# Fitting an antibody Fv to a charged helix and its neighbouring loops

The site on bacterial Immunity protein 32 posed a problem of mixed chemistry. Acidic and basic side chains lay among small hydrophobic patches on a helix and nearby loops, so a binder had to cover nonpolar surface while accommodating charges of both signs.

Target sequence: MILTVELEKAEHPGVALCFDREGLDLLIAKLETLRNRPDHMHLMTPSWAGDALNEEKEGGERYEIVKSLRLVRVP

Starting antibody Fv: VH: QVQLVQSGAEVKKPGASVKVSCKGSGYTFTRFLIHWVRQAPGQRLEWIGEILPIDADTKYNQKFKGRVTLTVDISASTAYMELSSLRSEDTAVYYCARDGPGISADIWGQGTLVTVSS VL: DVVMTQSPLSLPVTPGEPASISCRSSQSLQFSEDENPLNWYLQKPGQSPQLLIYGASNRASGVPDRFSGSGSGTDFTLKISRVEAEDVGVYYCMQGLKLPFTFGQGTKVEIK

Backbone model:
């Protein structure tokens, strides 16, 4: 399974969300729970005591791994 | 036809454990939370916890802390609730329910009666 | 925990007449201007609970339009415009905003 959040090393950085089919399915399931009720959740790498995000980046040298992604439904 | 089918009634002695199964069919099992709720005789419904099958992520009612464990077997499309250190107060019908609009789902299992008696 | 209080606890009705059930929460359930995670369930004799209303006012799929929900914040109401014999059972409200999710005591609706 691949699911990563990656920050572009640039003056005006972008964020890449990278996934294979299994990682996509995980993300969709998480988002579906937030569709059904107000909530928030953290997706984290193993180094942040999580198991939803991978530690190994998919992007090239211009990218770095982001270790935590917060999904928040706002009012 | 979306359905949840639970395991049969159980009789247990105080101090034992019980494991109730909940098999989902007719939908993508991994995509929706499964909630567990119980109803003791003459009492209100009580939320026990929830599990998201795709990664087994769980949340529990702190009332059951240390006594309840929620698990899934994705290959069998089945969720499980295990309650340990049973007491007579745990005598109840235990339900699983799929998540939907609002918290508890539009689909409920048939219920599993667990009787704890000496 | 958020305490949910229903009134009345017993509601004898005559078929064809309206019925009204109140649910009050110990804390506001308002998540946003128009989102209140308050659900209503009916448990018919010998059956599992079934969802009637979600988000205070939205009818679940297949629920007859004689059922309606209203309210916000701490005060919510379920109305049945014309009670039918199949409407007997216990009605529960439930809050879905704060863990643990909690239910009201139930309102037993029965034919006079």
């Amino acid at each position: 399974m691949i699911l990563t959040v990656e920050l572009e090393k640039a003056e005006h950085p972008g964020v890449a969300l990278c996934f294979d089919r299994e990682g996509l399915d995980l993300l969709i399931a998480k988002l579906e729970t937030l569709r059904n009720r107000p909530d928030h959740m953290h997706l984290m790498t193993p180094s942040w005591a999580g198991d939803a995000l991978n530690e190994e980046k998919e992007g090239g040298e211009r990218y770095e791994i982001v270790k935590s992604l917060r999904l928040v439904r706002v009012p | 036809q979306v359905q949840l089918v639970q395991s049969g009634a159980e009789v247990k002695k105080p101090g034992a454990s019980v494991k109730v199964s909940c098999k989902g069919s007719g939908y993508t099992f991994t995509r929706f939370l499964i909630h567990w709720v119980r109803q003791a005789p003459g009492q209100r419904l009580e939320w026990i916890g929830e599990i998201l099958p795709i990664d087994a992520d769980t949340k529990y009612n702190q009332k059951f802390k240390g006594r309840v464990t929620l698990t899934v077997d994705i290959s069998a499309s089945t969720a499980y609730m295990e309650l340990s250190s049973l007491r007579s107060e745990d005598t109840a019908v235990y339900y699983c329910a799929r998540d939907g609009p609002g918290i508890s789902a539009d689909i409920w299992g048939q219920g599993t009666l667990v009787t704890v008696s000496s | 925990d958020v305490v949910m209080t229903q009134s009345p606890l017993s509601l004898p009705v005559t078929p064809g007449e309206p019925a009204s059930i109140s649910c009050r929460s110990s804390q506001s359930l308002q998540f946003s201007e128009d989102e209140n995670p308050l659900n209503w369930y009916l448990q018919k004799p010998g059956q599992s609970p079934q969802l009637l209303i979600y988000g205070a006012s939205n009818r679940a799929s297949g629920v007859p339009d004689r059922f309606s929900g209203s309210g916000s914040g701490t005060d919510f109401t379920l109305k049945i415009s014309r009670v039918e014999a199949e409407d007997v059972g216990v009605y529960y409200c439930m809050q879905g905003l704060k863990l643990p999710f909690t239910f009201g005591q139930g309102t037993k609706v029965e034919i006079k």

HC and LC denote the binder's heavy and light chains, each numbered sequentially. All structures and binding outcomes were computed predictions, and none was measured experimentally. Each trial made one substitution in the incumbent, the best design up to that point.

## Trial 1: HC Arg31→Phe

HC Arg31, in CDR-H1, formed a salt bridge with target Glu32. Introducing phenylalanine brought a decline in predicted binding, and the starting design stayed. No reliable pose emerged, but a rigid, uncharged ring was plausibly a poor replacement for a flexible cation beside an acidic residue.

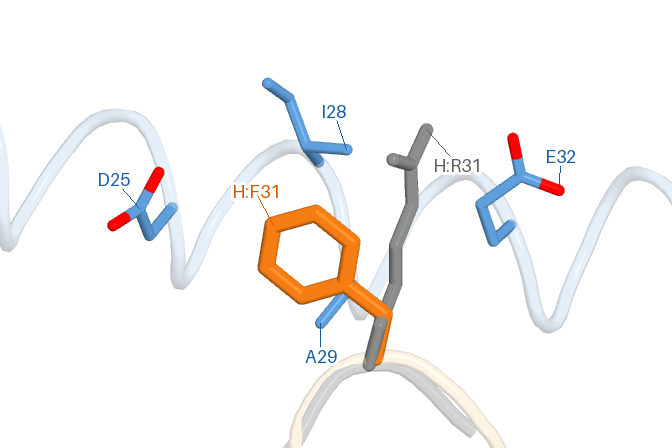
HC Arg31→Phe, with the old side chain in gray, the new one in orange, and target Asp25, Ile28, Ala29 and Glu32 in blue. The close-ups each come from a single predicted structure, whose polar contacts are dashed; the text follows the consensus of the predictions, so the two can differ.

## Trial 2: HC Gly102→Tyr

HC Gly102, in CDR-H3, only grazed target Asn36. Owing to the tyrosine, the modelled complex weakened sharply, and the substitution was dropped. The binder could not be placed with confidence. The loop may have needed glycine's small size or backbone freedom.

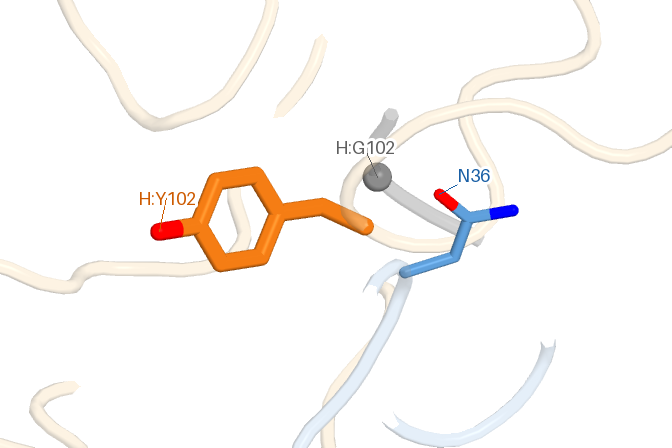
HC Gly102→Tyr with target Asn36.

## Trial 3: HC Ile54→Trp

HC Ile54, in CDR-H2, rested against Asp25, Leu26 and Ala29 on the target helix. The binder carrying tryptophan fell far short of the incumbent in predicted binding and was set aside. Its pose was uncertain, though the indole was probably too bulky for a patch that isoleucine already covered.

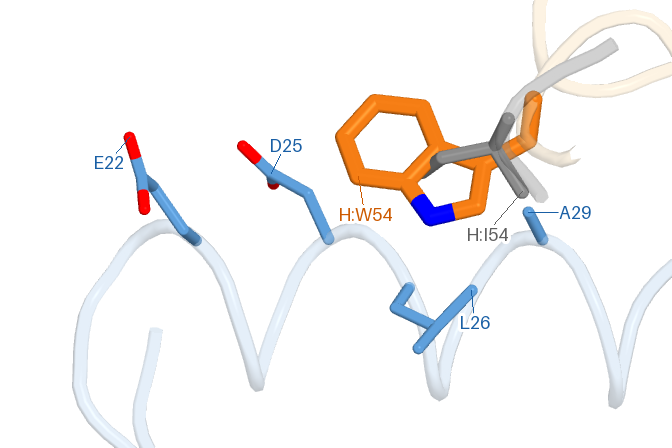
HC Ile54→Trp with target Glu22, Asp25, Leu26 and Ala29.

## Trial 4: HC Ser104→Pro

HC Ser104, in CDR-H3, had no lasting contact with the target. Introducing proline gave a large improvement in predicted binding, and this design became the incumbent.

The proline packed against target Asn36, and the backbones of HC Gly100 and Gly102 gained hydrogen bonds to that same residue. Proline restricts backbone rotation, so it may have held the loop in a shape suited to the asparagine. Meanwhile, HC Arg31 traded its salt bridge with target Glu32 for packing against target Ile28, suggesting that this charge pair was dispensable.

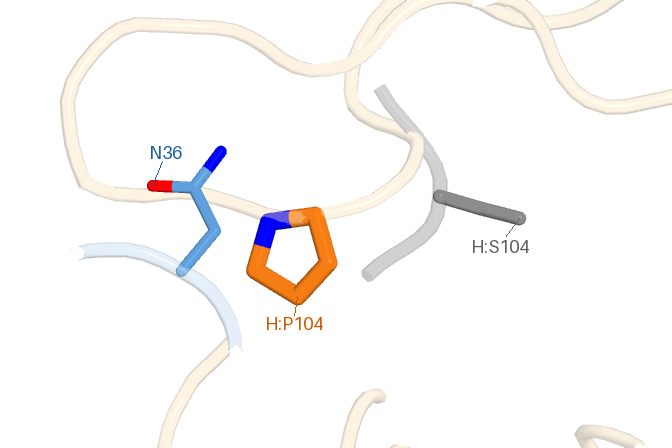
HC Ser104→Pro with target Asn36, the old binder superimposed on the new pose.

## Trial 5: HC Leu52→Asp

HC Leu52, in CDR-H2, lay across target Ala29, Lys30 and Thr33. With aspartate there, the complex was predicted to weaken greatly, so leucine stayed.

The aspartate formed a salt bridge with target Lys30, and the pose shifted. HC Arg31 left target Ile28 for Ala29 and Asp25, forming a salt bridge with the latter. HC Phe32 lost its packing against target Glu32, as did HC Ile54 against target Asp25. Since HC Asp55 and Asp57 already paired with the lysine, a third carboxylate probably offered little in exchange for leucine's hydrophobic contact.

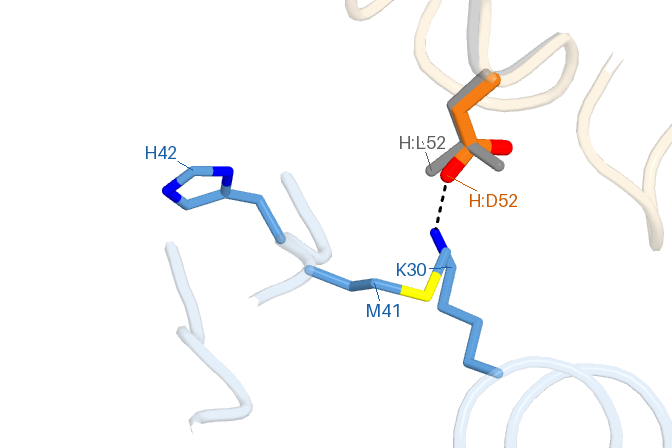
HC Leu52→Asp with target Lys30, Met41 and His42, the old binder superimposed on the new pose.

## Trial 6: HC Gly102→Tyr alongside HC Pro104

HC Gly102 now made a backbone hydrogen bond to target Asn36. The binder carrying tyrosine underperformed the incumbent in predicted binding and was discarded. The hydrogen bond survived and the ring packed against target Arg35, so the contacts did not explain the decline. Losses in both backgrounds suggested that glycine suited the loop's conformation.

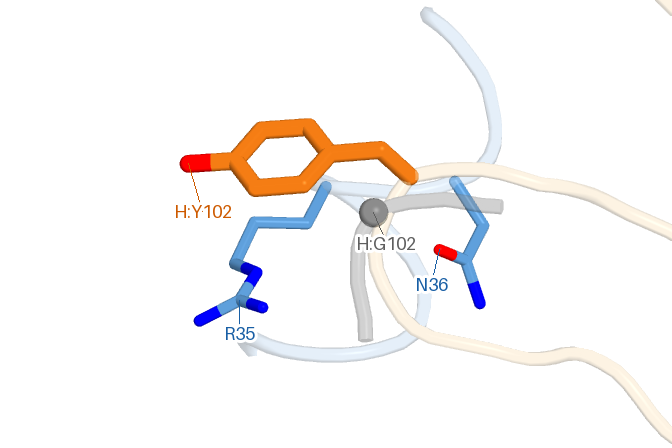
HC Gly102→Tyr with target Arg35 and Asn36.

## Trial 7: HC His35→Glu

HC His35, in CDR-H1, made marginal contact with target Arg37. Introducing glutamate lowered predicted binding, and histidine was retained. A salt bridge to the arginine formed, but HC Asp99 lost its hydrogen bond to target Asn36, and LC Leu99 lost its packing against target Arg37. That arginine already paired with HC Glu50, and another acid may have disturbed the arrangement around it.

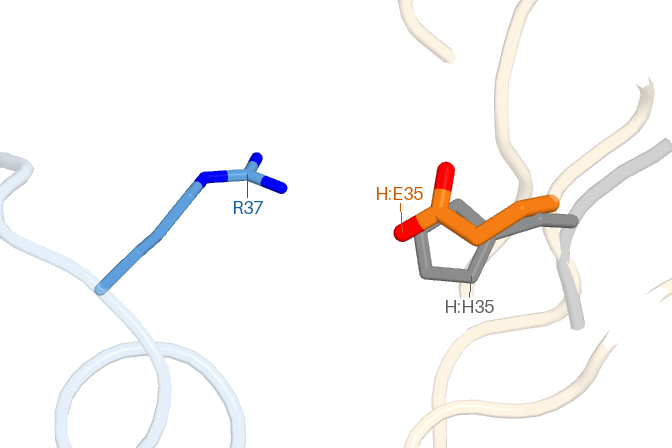
HC His35→Glu with target Arg37.

## Trial 8: HC Phe32→Tyr

HC Phe32, in CDR-H1, packed against target Glu32. With tyrosine, the modelled complex stayed about as strong as before, and the incumbent was unchanged. The new ring made the same contact, so the added hydroxyl appeared to matter little.

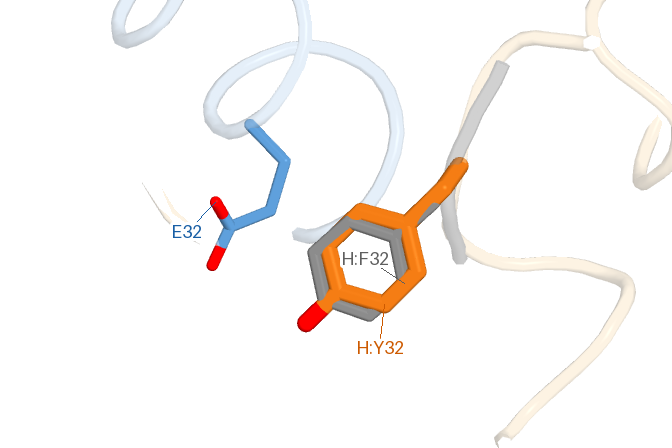
HC Phe32→Tyr with target Glu32.

## Trial 9: LC Glu35→Asp

LC Glu35, in CDR-L1, formed a salt bridge with target Arg73. The binder carrying aspartate roughly matched the incumbent in predicted binding and did not replace it. The shorter acid kept the bridge, suggesting that charge mattered more than exact reach.

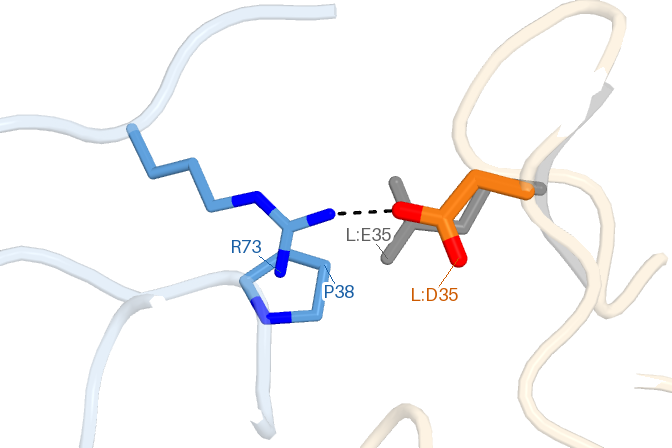
LC Glu35→Asp with target Pro38 and Arg73.

## Trial 10: HC Pro101→Lys

HC Pro101, in CDR-H3, lightly brushed target Glu32, Arg35 and Asn36. Introducing lysine reduced predicted binding, so proline remained. The lysine packed against target Arg35, bringing two positive charges together. Repulsion, a more flexible loop, or both could have accounted for the loss.

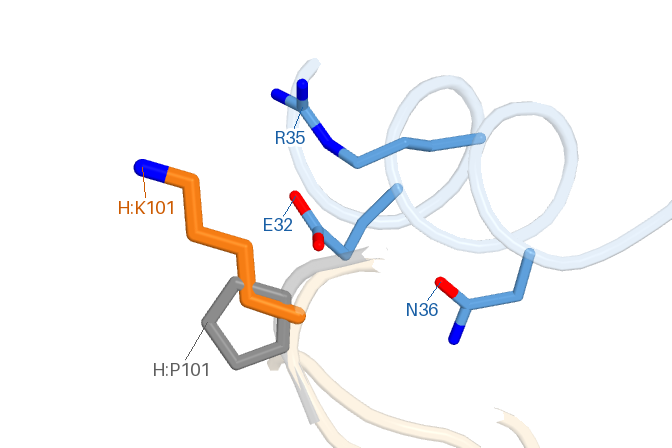
HC Pro101→Lys with target Glu32, Arg35 and Asn36.

## Trial 11: HC Leu33→Phe

HC Leu33, in CDR-H1, sat against target Thr33. Owing to the phenylalanine, the computed complex weakened greatly, and leucine was kept. The ring still contacted the threonine, but HC Lys59 lost its salt bridge with target Asp39. The larger side chain may have strained the surrounding fit.

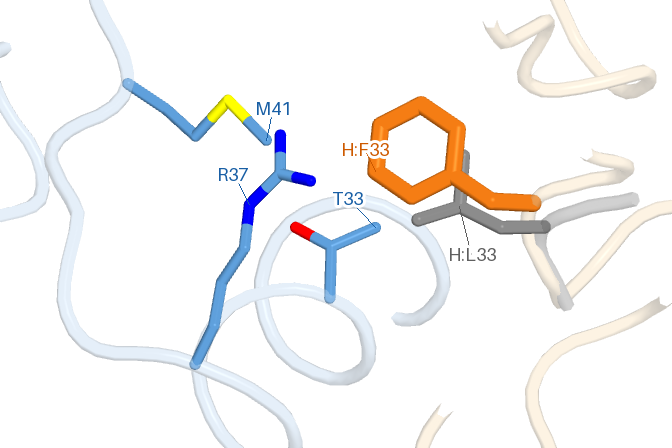
HC Leu33→Phe with target Thr33, Arg37 and Met41.

## Trial 12: HC Lys59→Gln

HC Lys59, in CDR-H2, formed a salt bridge with target Asp39 while lying near the like charge of target Arg37. The binder carrying glutamine trailed the incumbent in predicted binding and was dropped. Glutamine found no stable target contact, so the lysine's attraction to the aspartate had apparently outweighed its repulsion from the arginine.

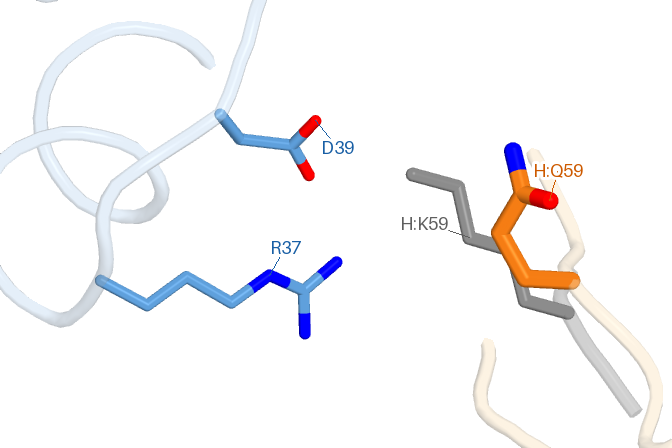
HC Lys59→Gln with target Arg37 and Asp39.

## Trial 13: LC Pro37→Phe

In the incumbent, LC Pro37 of CDR-L1 scarcely reached target Pro38. Introducing phenylalanine improved predicted binding, and it was carried forward with HC Pro104. The ring packed against the target proline. Aromatic faces pair well with proline rings, and this one probably filled space that the smaller residue had left open.

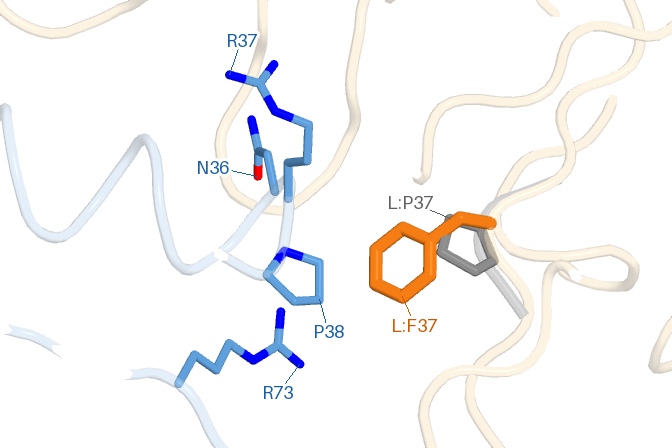
LC Pro37→Phe with target Asn36, Arg37, Pro38 and Arg73.

## Trial 14: LC Leu99→Arg

LC Leu99, in CDR-L3, leaned on target Arg37. With arginine in its place, the modelled complex weakened, and the incumbent stood.

The new side chain formed a salt bridge with target Asp39 but sat near the positive charge of target Arg37. That target arginine lost its bridge to HC Glu50, moved away from HC Lys59, and gained a bridge to HC Asp99 and packing with LC Phe37. The new pairings apparently did not repay the repulsion and rearrangement.

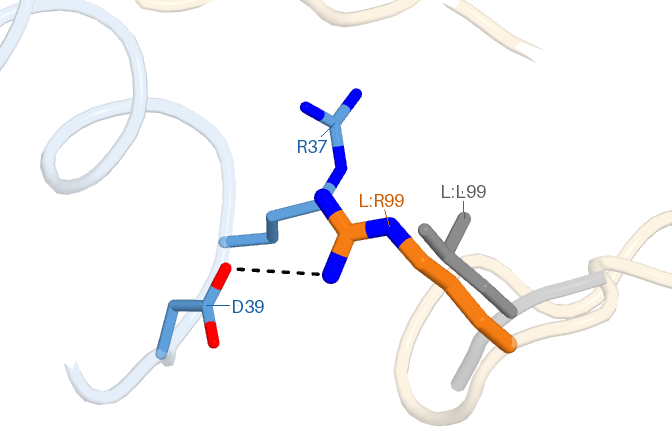
LC Leu99→Arg with target Arg37 and Asp39.

## Trial 15: HC Thr30→Val

HC Thr30, in CDR-H1, had only glancing contact with target Ala29. The binder carrying valine was about level with the incumbent in predicted binding, and threonine stayed. Valine's contact was equally faint, as expected for a similarly sized residue at the interface's edge.

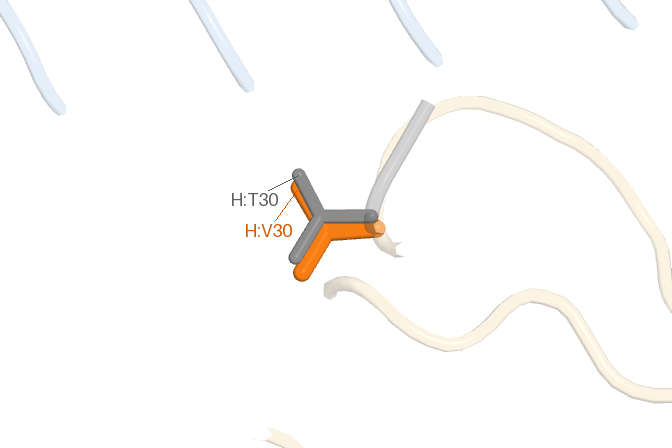
HC Thr30→Val, with no target residue near enough to be drawn.

## Trial 16: LC Glu35→Trp

LC Glu35 still paired with target Arg73. Introducing tryptophan caused a steep decline in predicted binding, and glutamate was retained. No dependable pose was obtained. Given that aspartate had been tolerated, the likely causes were the lost negative charge, the added bulk, or both.

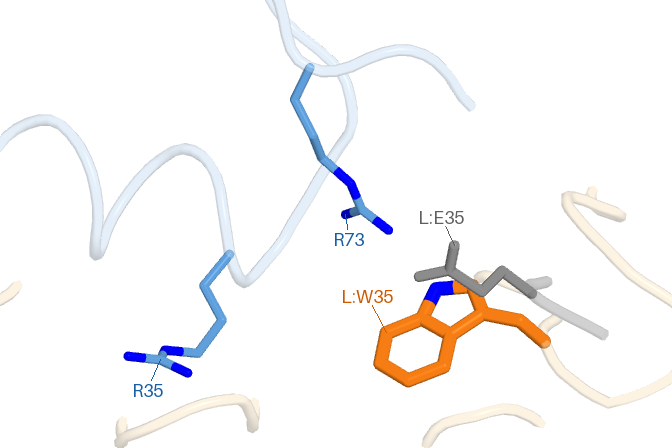
LC Glu35→Trp with target Arg35 and Arg73.

## The resulting design

The best design carried HC Ser104→Pro and LC Pro37→Phe. It was predicted to bind far better than the start, with a confidently modelled interface.

Final sequence: VH: QVQLVQSGAEVKKPGASVKVSCKGSGYTFTRFLIHWVRQAPGQRLEWIGEILPIDADTKYNQKFKGRVTLTVDISASTAYMELSSLRSEDTAVYYCARDGPGIPADIWGQGTLVTVSS VL: DVVMTQSPLSLPVTPGEPASISCRSSQSLQFSEDENFLNWYLQKPGQSPQLLIYGASNRASGVPDRFSGSGSGTDFTLKISRVEAEDVGVYYCMQGLKLPFTFGQGTKVEIK

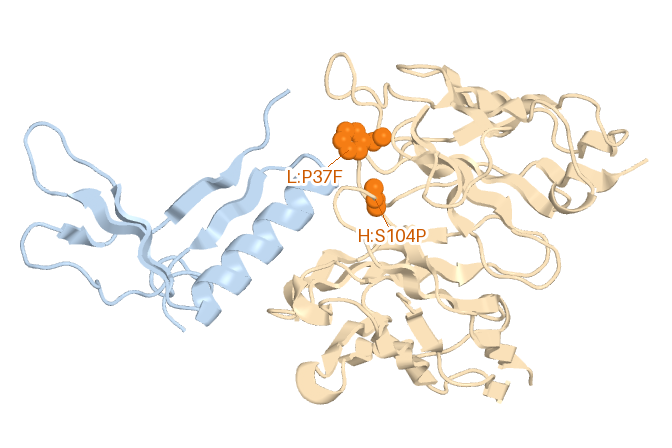
The whole final complex, with the target in pale blue, the binder in pale orange, and side chains that differ from the start as orange spheres.

## What this target wanted from a binder

Along the target helix, the predictions favored medium-sized aliphatic side chains at HC Leu33, Leu52 and Ile54. HC 31 did better as arginine than as phenylalanine, while HC 32 accepted phenylalanine or tyrosine. Around target Asn36, they favored a CDR-H3 containing Pro101, Gly102 and Pro104. In the final model, HC Asp99 and the backbones of HC Gly100, Gly102 and Ile103 all hydrogen-bonded to that asparagine.

On the target loops, they favored an aromatic ring at LC 37 against Pro38, leucine at LC 99 against Arg37, a positive charge at HC 59 for Asp39, and either acid at LC 35 for Arg73. The salt bridges from HC Glu50 to target Arg37, and from HC Asp55 and Asp57 to target Lys30, were also present, though these binder positions were never varied.

The predictions disfavored large rings at HC 33, 54 and 102 and at LC 35, extra acids beside target bases that already had partners, and new positive charges near target Arg35 or Arg37. All three substitutions that made a new salt bridge of their own lowered predicted binding. Both gains came from nonpolar residues placed where the binder had made little or no contact.